# Redesigning a nanobody against a PaREP1 domain protein

The target is a PaREP1 domain containing protein from Thermoproteus.

Target sequence: MVCERWERLMQQAERQGNKGKALEFKEKLVECLVYQTRSLVAERRLDEAEALIKQGRDVAKKYGIEELSFHLDLAEREIKAIRERRAKATAQSS

Starting nanobody, with residues numbered consecutively along the chain: QVQLQESGGGLVQAGGSLRLSCAASGTSLRFYTVGWYRQAPGKERELVAGITSFGRIKYADSVKGRFTISRDNAKNTVYLQMNSLKPEDTAVYYCAVGFSSSPGDDSPYQYWGQGTQVTVSS

This is the structural model for those sequences.
């Protein structure tokens, strides 16, 4: 799974009672998933981006991470907008 | 569309205090990192303070102990309380909003305010 290293470190810090490190690794997990998704969208690898959004939503549900859900929803809206622009441009060019 | 409005700047004597506000519309600041940056004439823009969506805070060394960043999610606003102001704090102060796990990194901020002038007289 993409970004799994941060998930493992977060879980390890939680088991050790290190709340500060657990929060830091949780933030890195979220950043990794959001930035990887944004990178795929920027490269117009939209199907891969949607697959990563699906995986990231599972992570958000597993740990109750609203911030992750919010940013993945933003990325999904951007993907839909790109596809709509492409469909409109193709129809006008034909 | 996301819009940011800074307020609270002005002229103040050295040793005085100001509170800057950054109010957002078009999005919820709760899920973003918010940074206060400043730029004095002829100098590069520098971080003053930042707060992540998870509540981690960072201050520039030059303002530690004097400035406090805080967030009010109900008002969708981030504040910078500036105490014990010095003439070297004179600058235009900018609010910046984006996503970052490290407050105050050069990570891309997606939205910037227009700035509010702070002038500290001796």
């Amino acid at each position: 799974m993409v970004c799994e290293r941060w998930e493992r470190l977060m879980q390890q810090a939680e088991r050790q009672g290190n709340k500060g490190k657990a929060l830091e690794f949780k933030e890195k997990l979220v950043e990794c998933l959001v930035y990887q998704t944004r990178s795929l969208v920027a490269e117009r690898r939209l199907d891969e981006a949607e697959a990563l959004i699906k995986q990231g939503r599972d992570v958000a549900k597993k740990y109750g991470i609203e911030e992750l859900s919010f940013h993945l929803d933003l990325a999904e809206r951007e993907i839909k907008a790109i596809r709509e622009r492409r469909a409109k441009a193709t129809a006008q060019s034909s | 569309q996301v819009q940011l409005q800074e307020s609270g700047g002005g002229l103040v004597q050295a040793g005085g205090s100001l509170r800057l506000s950054c109010a957002a519309s078009g999005t919820s600041l709760r899920f973003y990192t918010v940074g206060w940056y400043r730029q004095a004439p002829g100098k590069e823009r520098e971080l003053v303070a930042g707060i992540t969506s998870f509540g981690r805070i960072k201050y520039a060394d030059s303002v530690k102990g004097r400035f406090t960043i805080s967030r009010d999610n109900a008002k969708n606003t981030v504040y910078l309380q500036m105490n014990s102001l010095k003439p070297e704090d004179t600058a235009v102060y900018y609010c910046a909003v984006g996503f970052s796990s490290s407050p105050g990194d050069d990570s891309p901020y997606q939205y910037w305010g227009q700035g509010t002038q702070v002038t500290v007289s001796s």

Structures and outcomes alike are computed, not measured: each change in binding reported here reflects how a structure prediction model scores that variant's interface.

**Round 1.** The first replacements, Y32T/F99E, are made in the starting design, and the modelled interaction gets far weaker. In the starting design, the binder's Tyr32, in the first binding loop (CDR1), lies against the target's Phe70 and His71. Its Phe99, in the third loop (CDR3), contacts the target's Val30, Glu31, Val34 and His71, and its backbone hydrogen-bonds to Tyr35. The model finds no reliable placement for the variant, so the new contacts cannot be read. A negative Glu99 close to the target's Glu31 is a plausible problem, but the pair cannot be separated. The starting design remains the current lead.

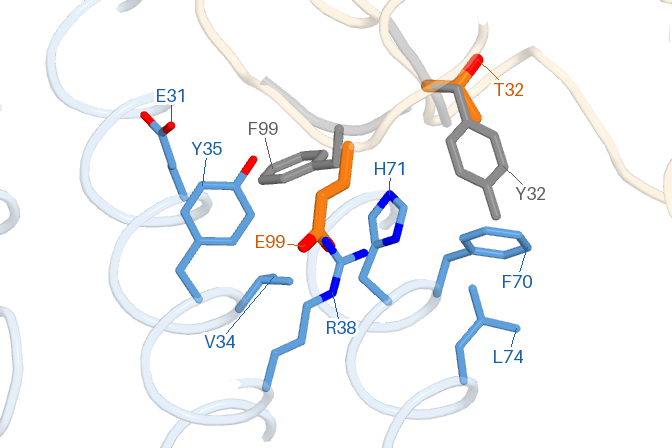
Close-up of Y32T/F99E laid onto the earlier pose, with the old side chains gray, the new ones orange, and target residues including Glu31, Val34, Phe70 and His71 blue. The close-ups each come from a single predicted structure, whose polar contacts are dashed; some don't hold up in repeat predictions, and the text doesn't count them.

**Round 2.** Y32R/F54Y is predicted to be strongly damaging. Tyr32 again gives up its place against the target's Phe70 and His71, this time to a charged chain. Phe54, in the second loop (CDR2), sits among the target's Leu23, Lys26, Glu27, Ile65 and Glu67, and Tyr would add a hydroxyl there. Once more the variant has no dependable pose. Arg32 probably cannot replace the aromatic surface of Tyr, though Tyr54 may share the blame. The lead is unchanged.

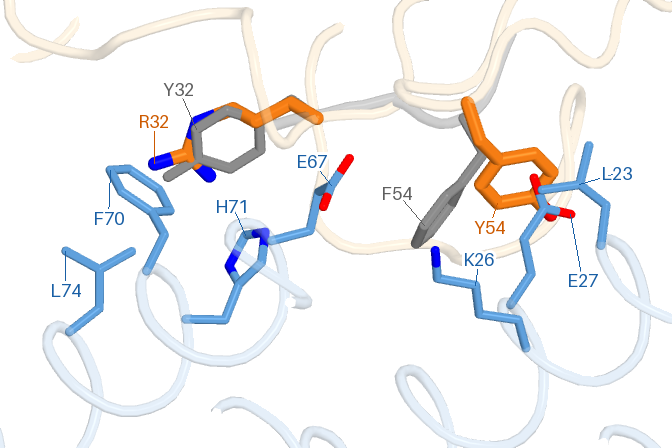
Close-up of Y32R/F54Y laid onto the earlier pose, with the target's Leu23, Glu27, Glu67, Phe70 and His71 among the residues drawn.

**Round 3.** With R56Y/S102N, the variant scores far below the current lead. The binder's Arg56, in CDR2, forms a salt bridge with the target's Glu27 and also touches Leu23. Ser102, in CDR3, has no lasting contact with the target. The variant's own contacts are too uncertain to describe. A likely cost is the lost charge pair, since Tyr is neutral, but Asn102 came along with it and its share is unknown. The starting design stays in front.

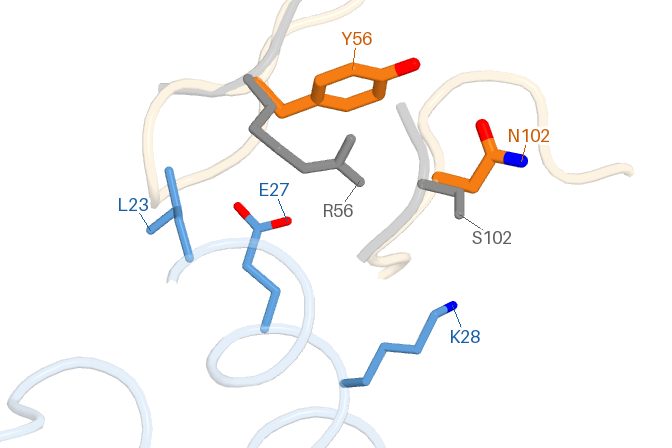
Close-up of R56Y/S102N laid onto the earlier pose, with the target's Leu23, Glu27 and Lys28 drawn.

**Round 4.** Y32E/S101T makes the modelled interaction much weaker. Tyr32 covers the target's Phe70 and His71, while Ser101, in CDR3, contacts Glu27 and Glu31 and hydrogen-bonds to Glu31. Thr keeps a hydroxyl at 101, whereas Glu removes the aromatic ring at 32. That makes position 32 the likelier source of trouble, but this pair alone cannot prove it, and no trustworthy pose is available to help. The lead is retained.

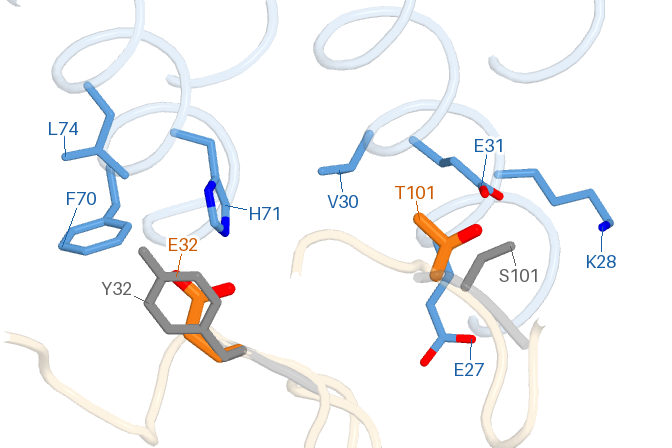
Close-up of Y32E/S101T laid onto the earlier pose, with the target's Glu27, Glu31, Phe70 and His71 among the residues drawn.

**Round 5.** S53N/F54R, two neighboring replacements in CDR2, scores far below the current lead. Ser53 makes only slight contact with the target's Glu67, but Phe54 is surrounded by Leu23, Lys26, Glu27, Ile65 and Glu67. The variant's placement is again unreliable. Arg54 would bring positive charge near Lys26 and lose the ring beside Leu23 and Ile65, which may explain the drop, although Asn53 is not cleared. The starting design is kept.

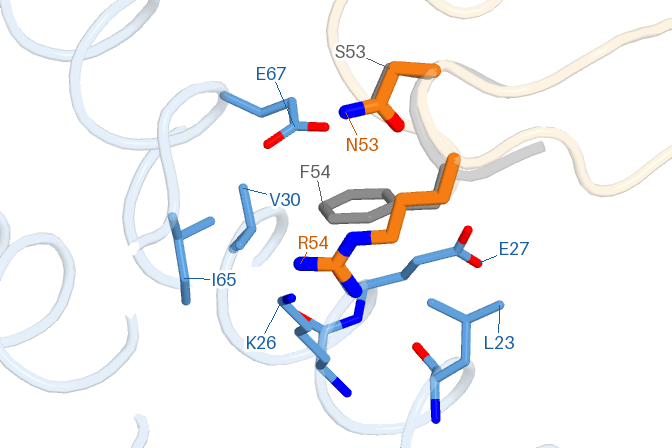
Close-up of S53N/F54R laid onto the earlier pose, with the target's Leu23, Lys26, Glu27, Ile65 and Glu67 among the residues drawn.

**Round 6.** S28R/S101H strengthens the modelled interaction and becomes the current lead. Position 28, in CDR1, has no lasting target contact either as Ser or as Arg. At 101, the Ser hydrogen bond to the target's Glu31 disappears, but the His side chain hydrogen-bonds to Glu67 and to the backbone of Glu27, and it also touches Val30 and Glu31. The larger polar side chain may simply reach more of the target. Still, the two replacements arrived together, so neither can claim the gain.

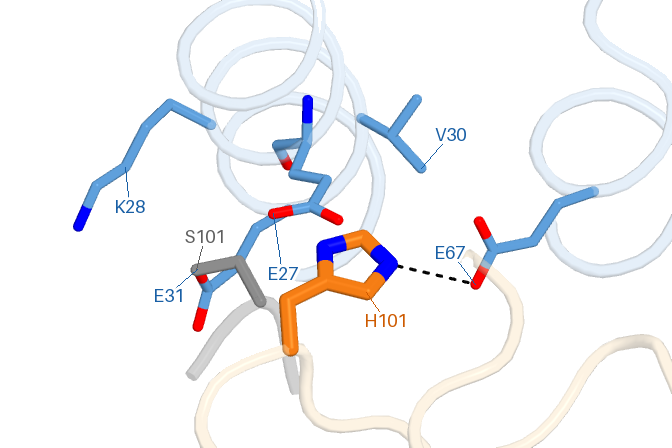
Close-up of S101H, with the target's Glu27, Lys28, Val30, Glu31 and Glu67 drawn.

**Round 7.** F31M/S53L scores above the current lead and replaces it. Met31, in CDR1, keeps every contact Phe31 had: the target's Glu66, Glu67 and Phe70, plus a backbone hydrogen bond to His71. Leu53 touches Glu67 but gives up the hydrogen bond Ser53 made to it. The clearer changes lie nearby, where the binder's Arg28 now forms a salt bridge with Glu66 and Arg30 forms one with Glu67. These added charge pairs may account for the gain, which belongs to the pair of replacements.

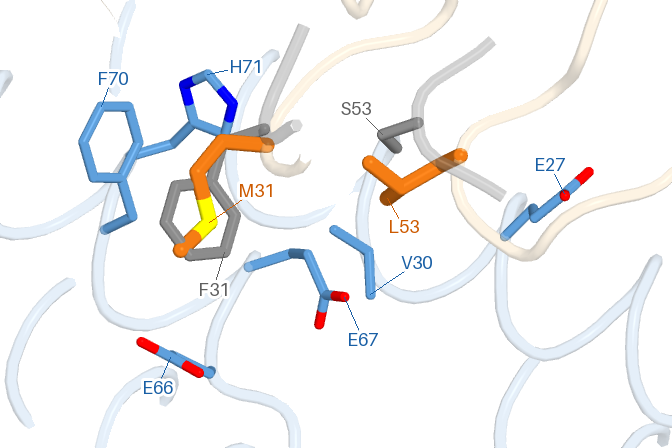
Close-up of F31M/S53L, with the target's Glu27, Val30, Glu66, Glu67, Phe70 and His71 drawn.

**Round 8.** R28N, made alone, is predicted to be strongly damaging. In the lead, Arg28 forms a salt bridge with the target's Glu66; Asn28 merely grazes Phe70. Two more distant contacts also vanish, from the binder's Arg56 to Glu24 and from Pro103 to Tyr35. Asn is neutral and cannot restore the charge pair, which is the likeliest reason for the fall. Arg28 stays in the lead.

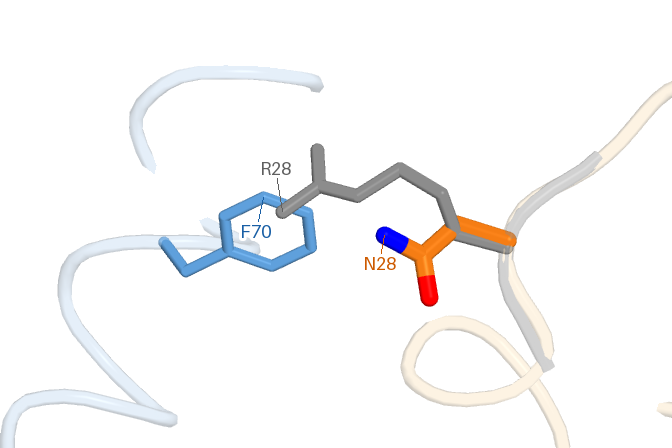
Close-up of R28N, with the old binder laid onto the new pose and the target's Phe70 drawn.

**Round 9.** P103L is predicted to be tolerated, scoring about level with the current lead. Pro103, in CDR3, touches the target's Tyr35, Arg38, Ser39 and Ala42, and Leu103 holds on to none of them. Meanwhile the binder's Phe99 picks up Tyr35 and Arg38 while losing Val30, and His101 regains Glu27. These shifts may offset the loss. With no gain to show, the replacement is not carried forward.

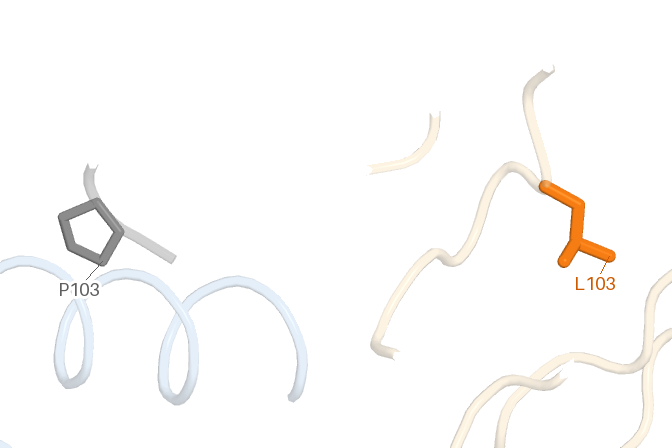
Close-up of P103L, with the old binder laid onto the new pose and no target residue near enough to be drawn.

**Round 10.** S100L leaves the modelled interaction essentially unchanged. In the lead, Ser100, in CDR3, touches the target's Glu31 and its backbone hydrogen-bonds to Arg38. Leu100 makes only slight contact with Glu31 and Tyr35, and several neighboring contacts disappear as well. On contacts alone one would expect a weaker result, so they do not explain this one. Ser100 remains in the lead.

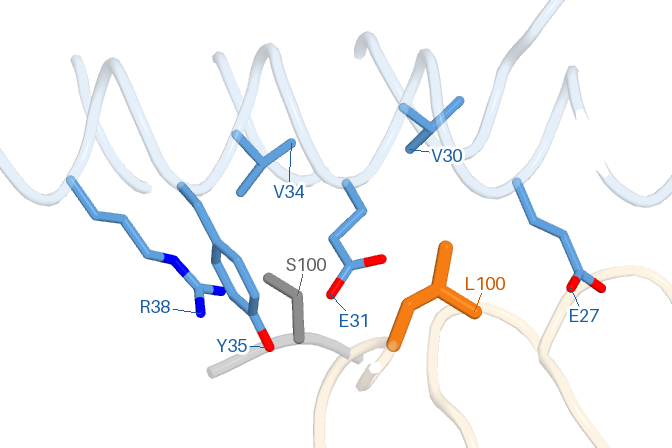
Close-up of S100L, with the target's Glu31, Val34, Tyr35 and Arg38 among the residues drawn.

**Round 11.** F99V, a single replacement in CDR3, makes the modelled interaction stronger and is carried forward. Phe99 touches the target's Val30, Glu31, Val34 and His71; the smaller Val99 keeps just Val34 and His71. The gain therefore comes with fewer contacts, not more, and the listed contacts do not say why. Perhaps a compact greasy side chain fits better here than a bulky ring.

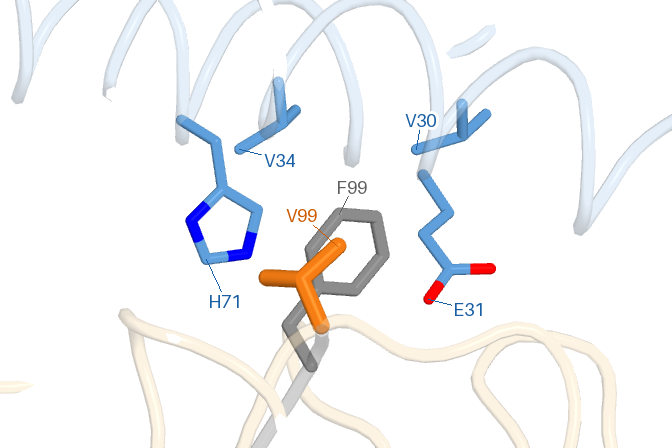
Close-up of F99V, with the target's Val30, Glu31, Val34 and His71 drawn.

**Round 12.** H101S/Y109F is predicted to be advantageous and gives a new current lead. By this stage neither His101 nor Tyr109, both in CDR3, has a lasting target contact. Ser101 touches the target's Glu27 and Lys28 and hydrogen-bonds to Glu31 through both side chain and backbone. Phe109 settles against Tyr35 and Arg38. Nearby, Val99 now touches Tyr35, and Ser100 and Ser107 hydrogen-bond to it. The small, polar Ser may suit Glu31 well, but the credit is shared with Phe109.

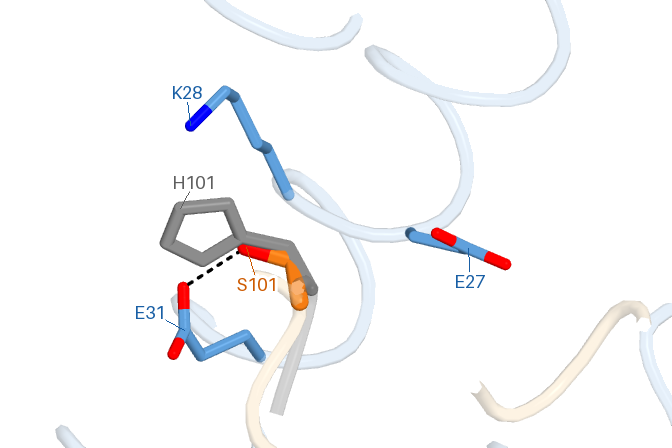
Close-up of H101S, with the target's Glu27, Lys28 and Glu31 drawn.

**Round 13.** V99L/S100L scores below the current lead. Leu99 keeps the target's Val34 and His71 but loses Tyr35. Ser100 has been hydrogen-bonding to Glu31 through its side chain and to Tyr35 through its backbone; Leu100 only brushes Glu31. A greasy side chain cannot make the Glu31 hydrogen bond, which may explain part of the drop. The two effects cannot be split, and the lead stands.

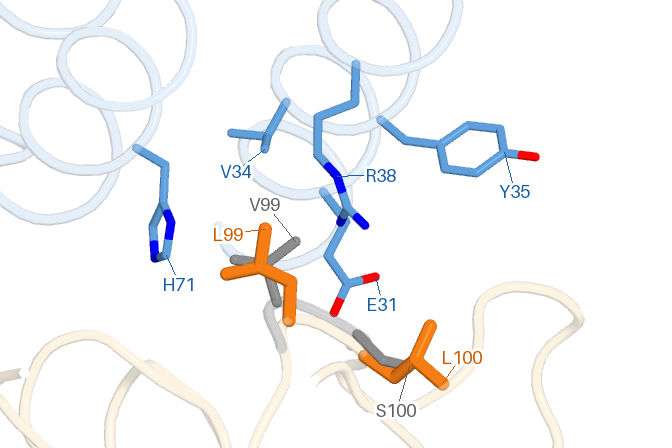
Close-up of V99L/S100L, with the target's Glu31, Val34, Tyr35, Arg38 and His71 drawn.

**Round 14.** V99I/F109M scores about the same as the current lead. Ile99 keeps the target's Val34, Tyr35 and His71 and adds Val30 and Glu31. Met109, by contrast, loses Phe109's contacts with Tyr35 and Arg38, and the hydrogen bonds from Ser100 and Ser107 to Tyr35 go too, while the binder's Gln110 gains one to Arg38. Gains and losses may roughly cancel. The lead does not change.

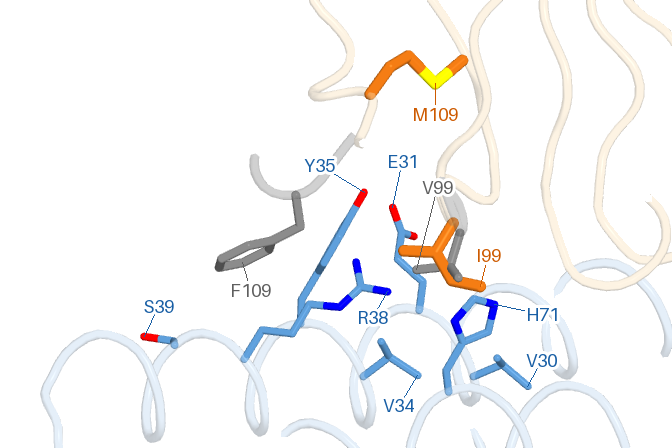
Close-up of V99I/F109M, with the target's Val30, Glu31, Val34, Tyr35, Arg38 and His71 among the residues drawn.

**Round 15.** F54L/V99W weakens the modelled interaction greatly. Leu54 keeps the target's Leu23, Lys26, Glu27 and Glu67 but loses Val30 and Ile65. Trp99 gains Arg38 and loses Tyr35, and the Ser100 and Ser107 hydrogen bonds to Tyr35 disappear. The smaller, non-aromatic Leu54 covers less of the surface, which may contribute, but so may the bulky Trp99. The lead is kept.

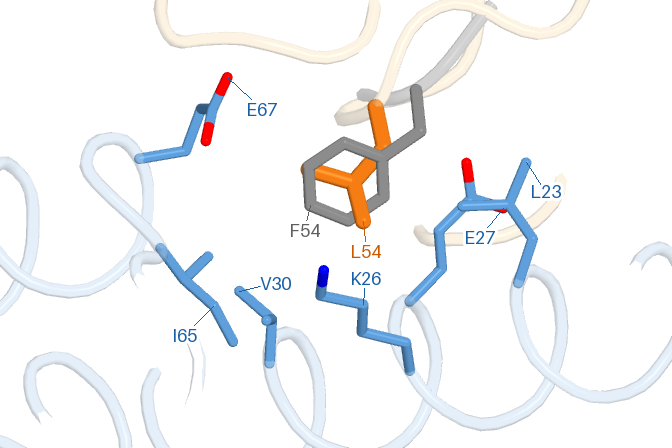
Close-up of F54L, with the target's Leu23, Lys26, Glu27, Val30, Ile65 and Glu67 drawn.

**Round 16.** Y32E, now tried alone, scores far below the current lead. Tyr32 lies against the target's Phe70 and His71, and Glu32 hardly meets either. The Ser100 and Ser107 hydrogen bonds to Tyr35 are lost as well. Without its aromatic ring, position 32 probably cannot cover this patch. Tyr32 stays.

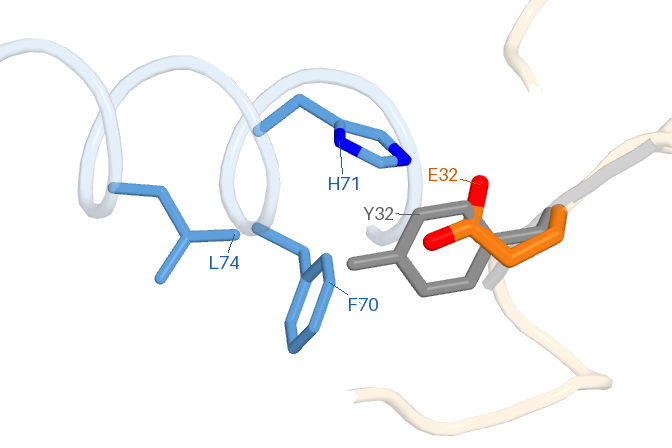
Close-up of Y32E, with the target's Phe70, His71 and Leu74 drawn.

**Round 17.** L53R/V99K is predicted to be strongly damaging. Arg53 still touches the target's Val30 and Glu67, just as Leu53 does. Lys99, however, barely meets Val34 and Arg38 and loses Tyr35 and His71. A positive chain near Arg38, in place of a greasy one, is a reasonable suspect, though Arg53 may contribute. The lead holds.

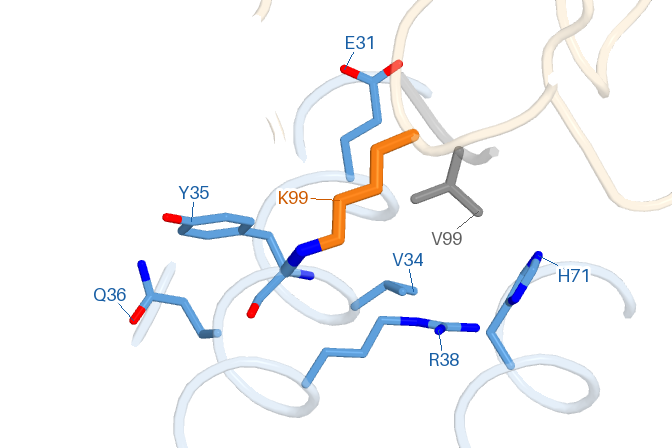
Close-up of V99K, with the target's Val34, Tyr35, Arg38 and His71 among the residues drawn.

The overall best is the design from round 12, which scores far above the starting one. It differs from it by S28R, F31M, S53L, F99V and Y109F; position 101 is Ser again.

Final nanobody: QVQLQESGGGLVQAGGSLRLSCAASGTRLRMYTVGWYRQAPGKERELVAGITLFGRIKYADSVKGRFTISRDNAKNTVYLQMNSLKPEDTAVYYCAVGVSSSPGDDSPFQYWGQGTQVTVSS

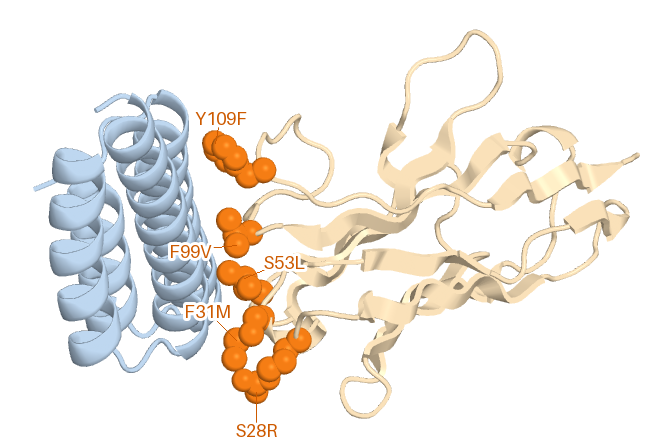
The whole final complex, target pale blue and binder pale orange, with the side chains that differ from the start shown as orange spheres.

**What this target wants from a binder.** The predictions favor a nanobody that pairs positive charge with the target's acidic helices and sets greasy or aromatic side chains between them. In CDR1, Arg28 is the best-supported charge: losing it alone is costly, and it pairs with Glu66. Arg30, never varied, pairs with Glu66 and Glu67. Tyr32 should stay aromatic against Phe70 and His71; Glu fails there even alone, and Thr and Arg fail in pairs. Met31 keeps the contacts of Phe31.

In CDR2, Phe54 fills the site around Leu23, Glu27 and Ile65, and Tyr, Arg and Leu all accompany large predicted losses, though always with a partner. Arg56 pairs with Glu27, and its one replacement, Tyr, also fell in a pair. Leu53 came in with a gain, but its own share is unknown.

In CDR3, position 99 favors a compact greasy side chain. Val beats Phe on its own, and Ile holds level in a pair, while Glu, Lys and Trp all appear in pairs that score far lower. Small, polar Ser suits 100 and 101, where it can hydrogen-bond to Glu31, although Leu100 alone was tolerated in an earlier lead and His101 once came with a gain. Phe109 adds contact with Tyr35 and Arg38, but its separate value is untested. Above all, the predictions advise against removing Arg28 or the ring of Tyr32, and they caution against placing charge at 99.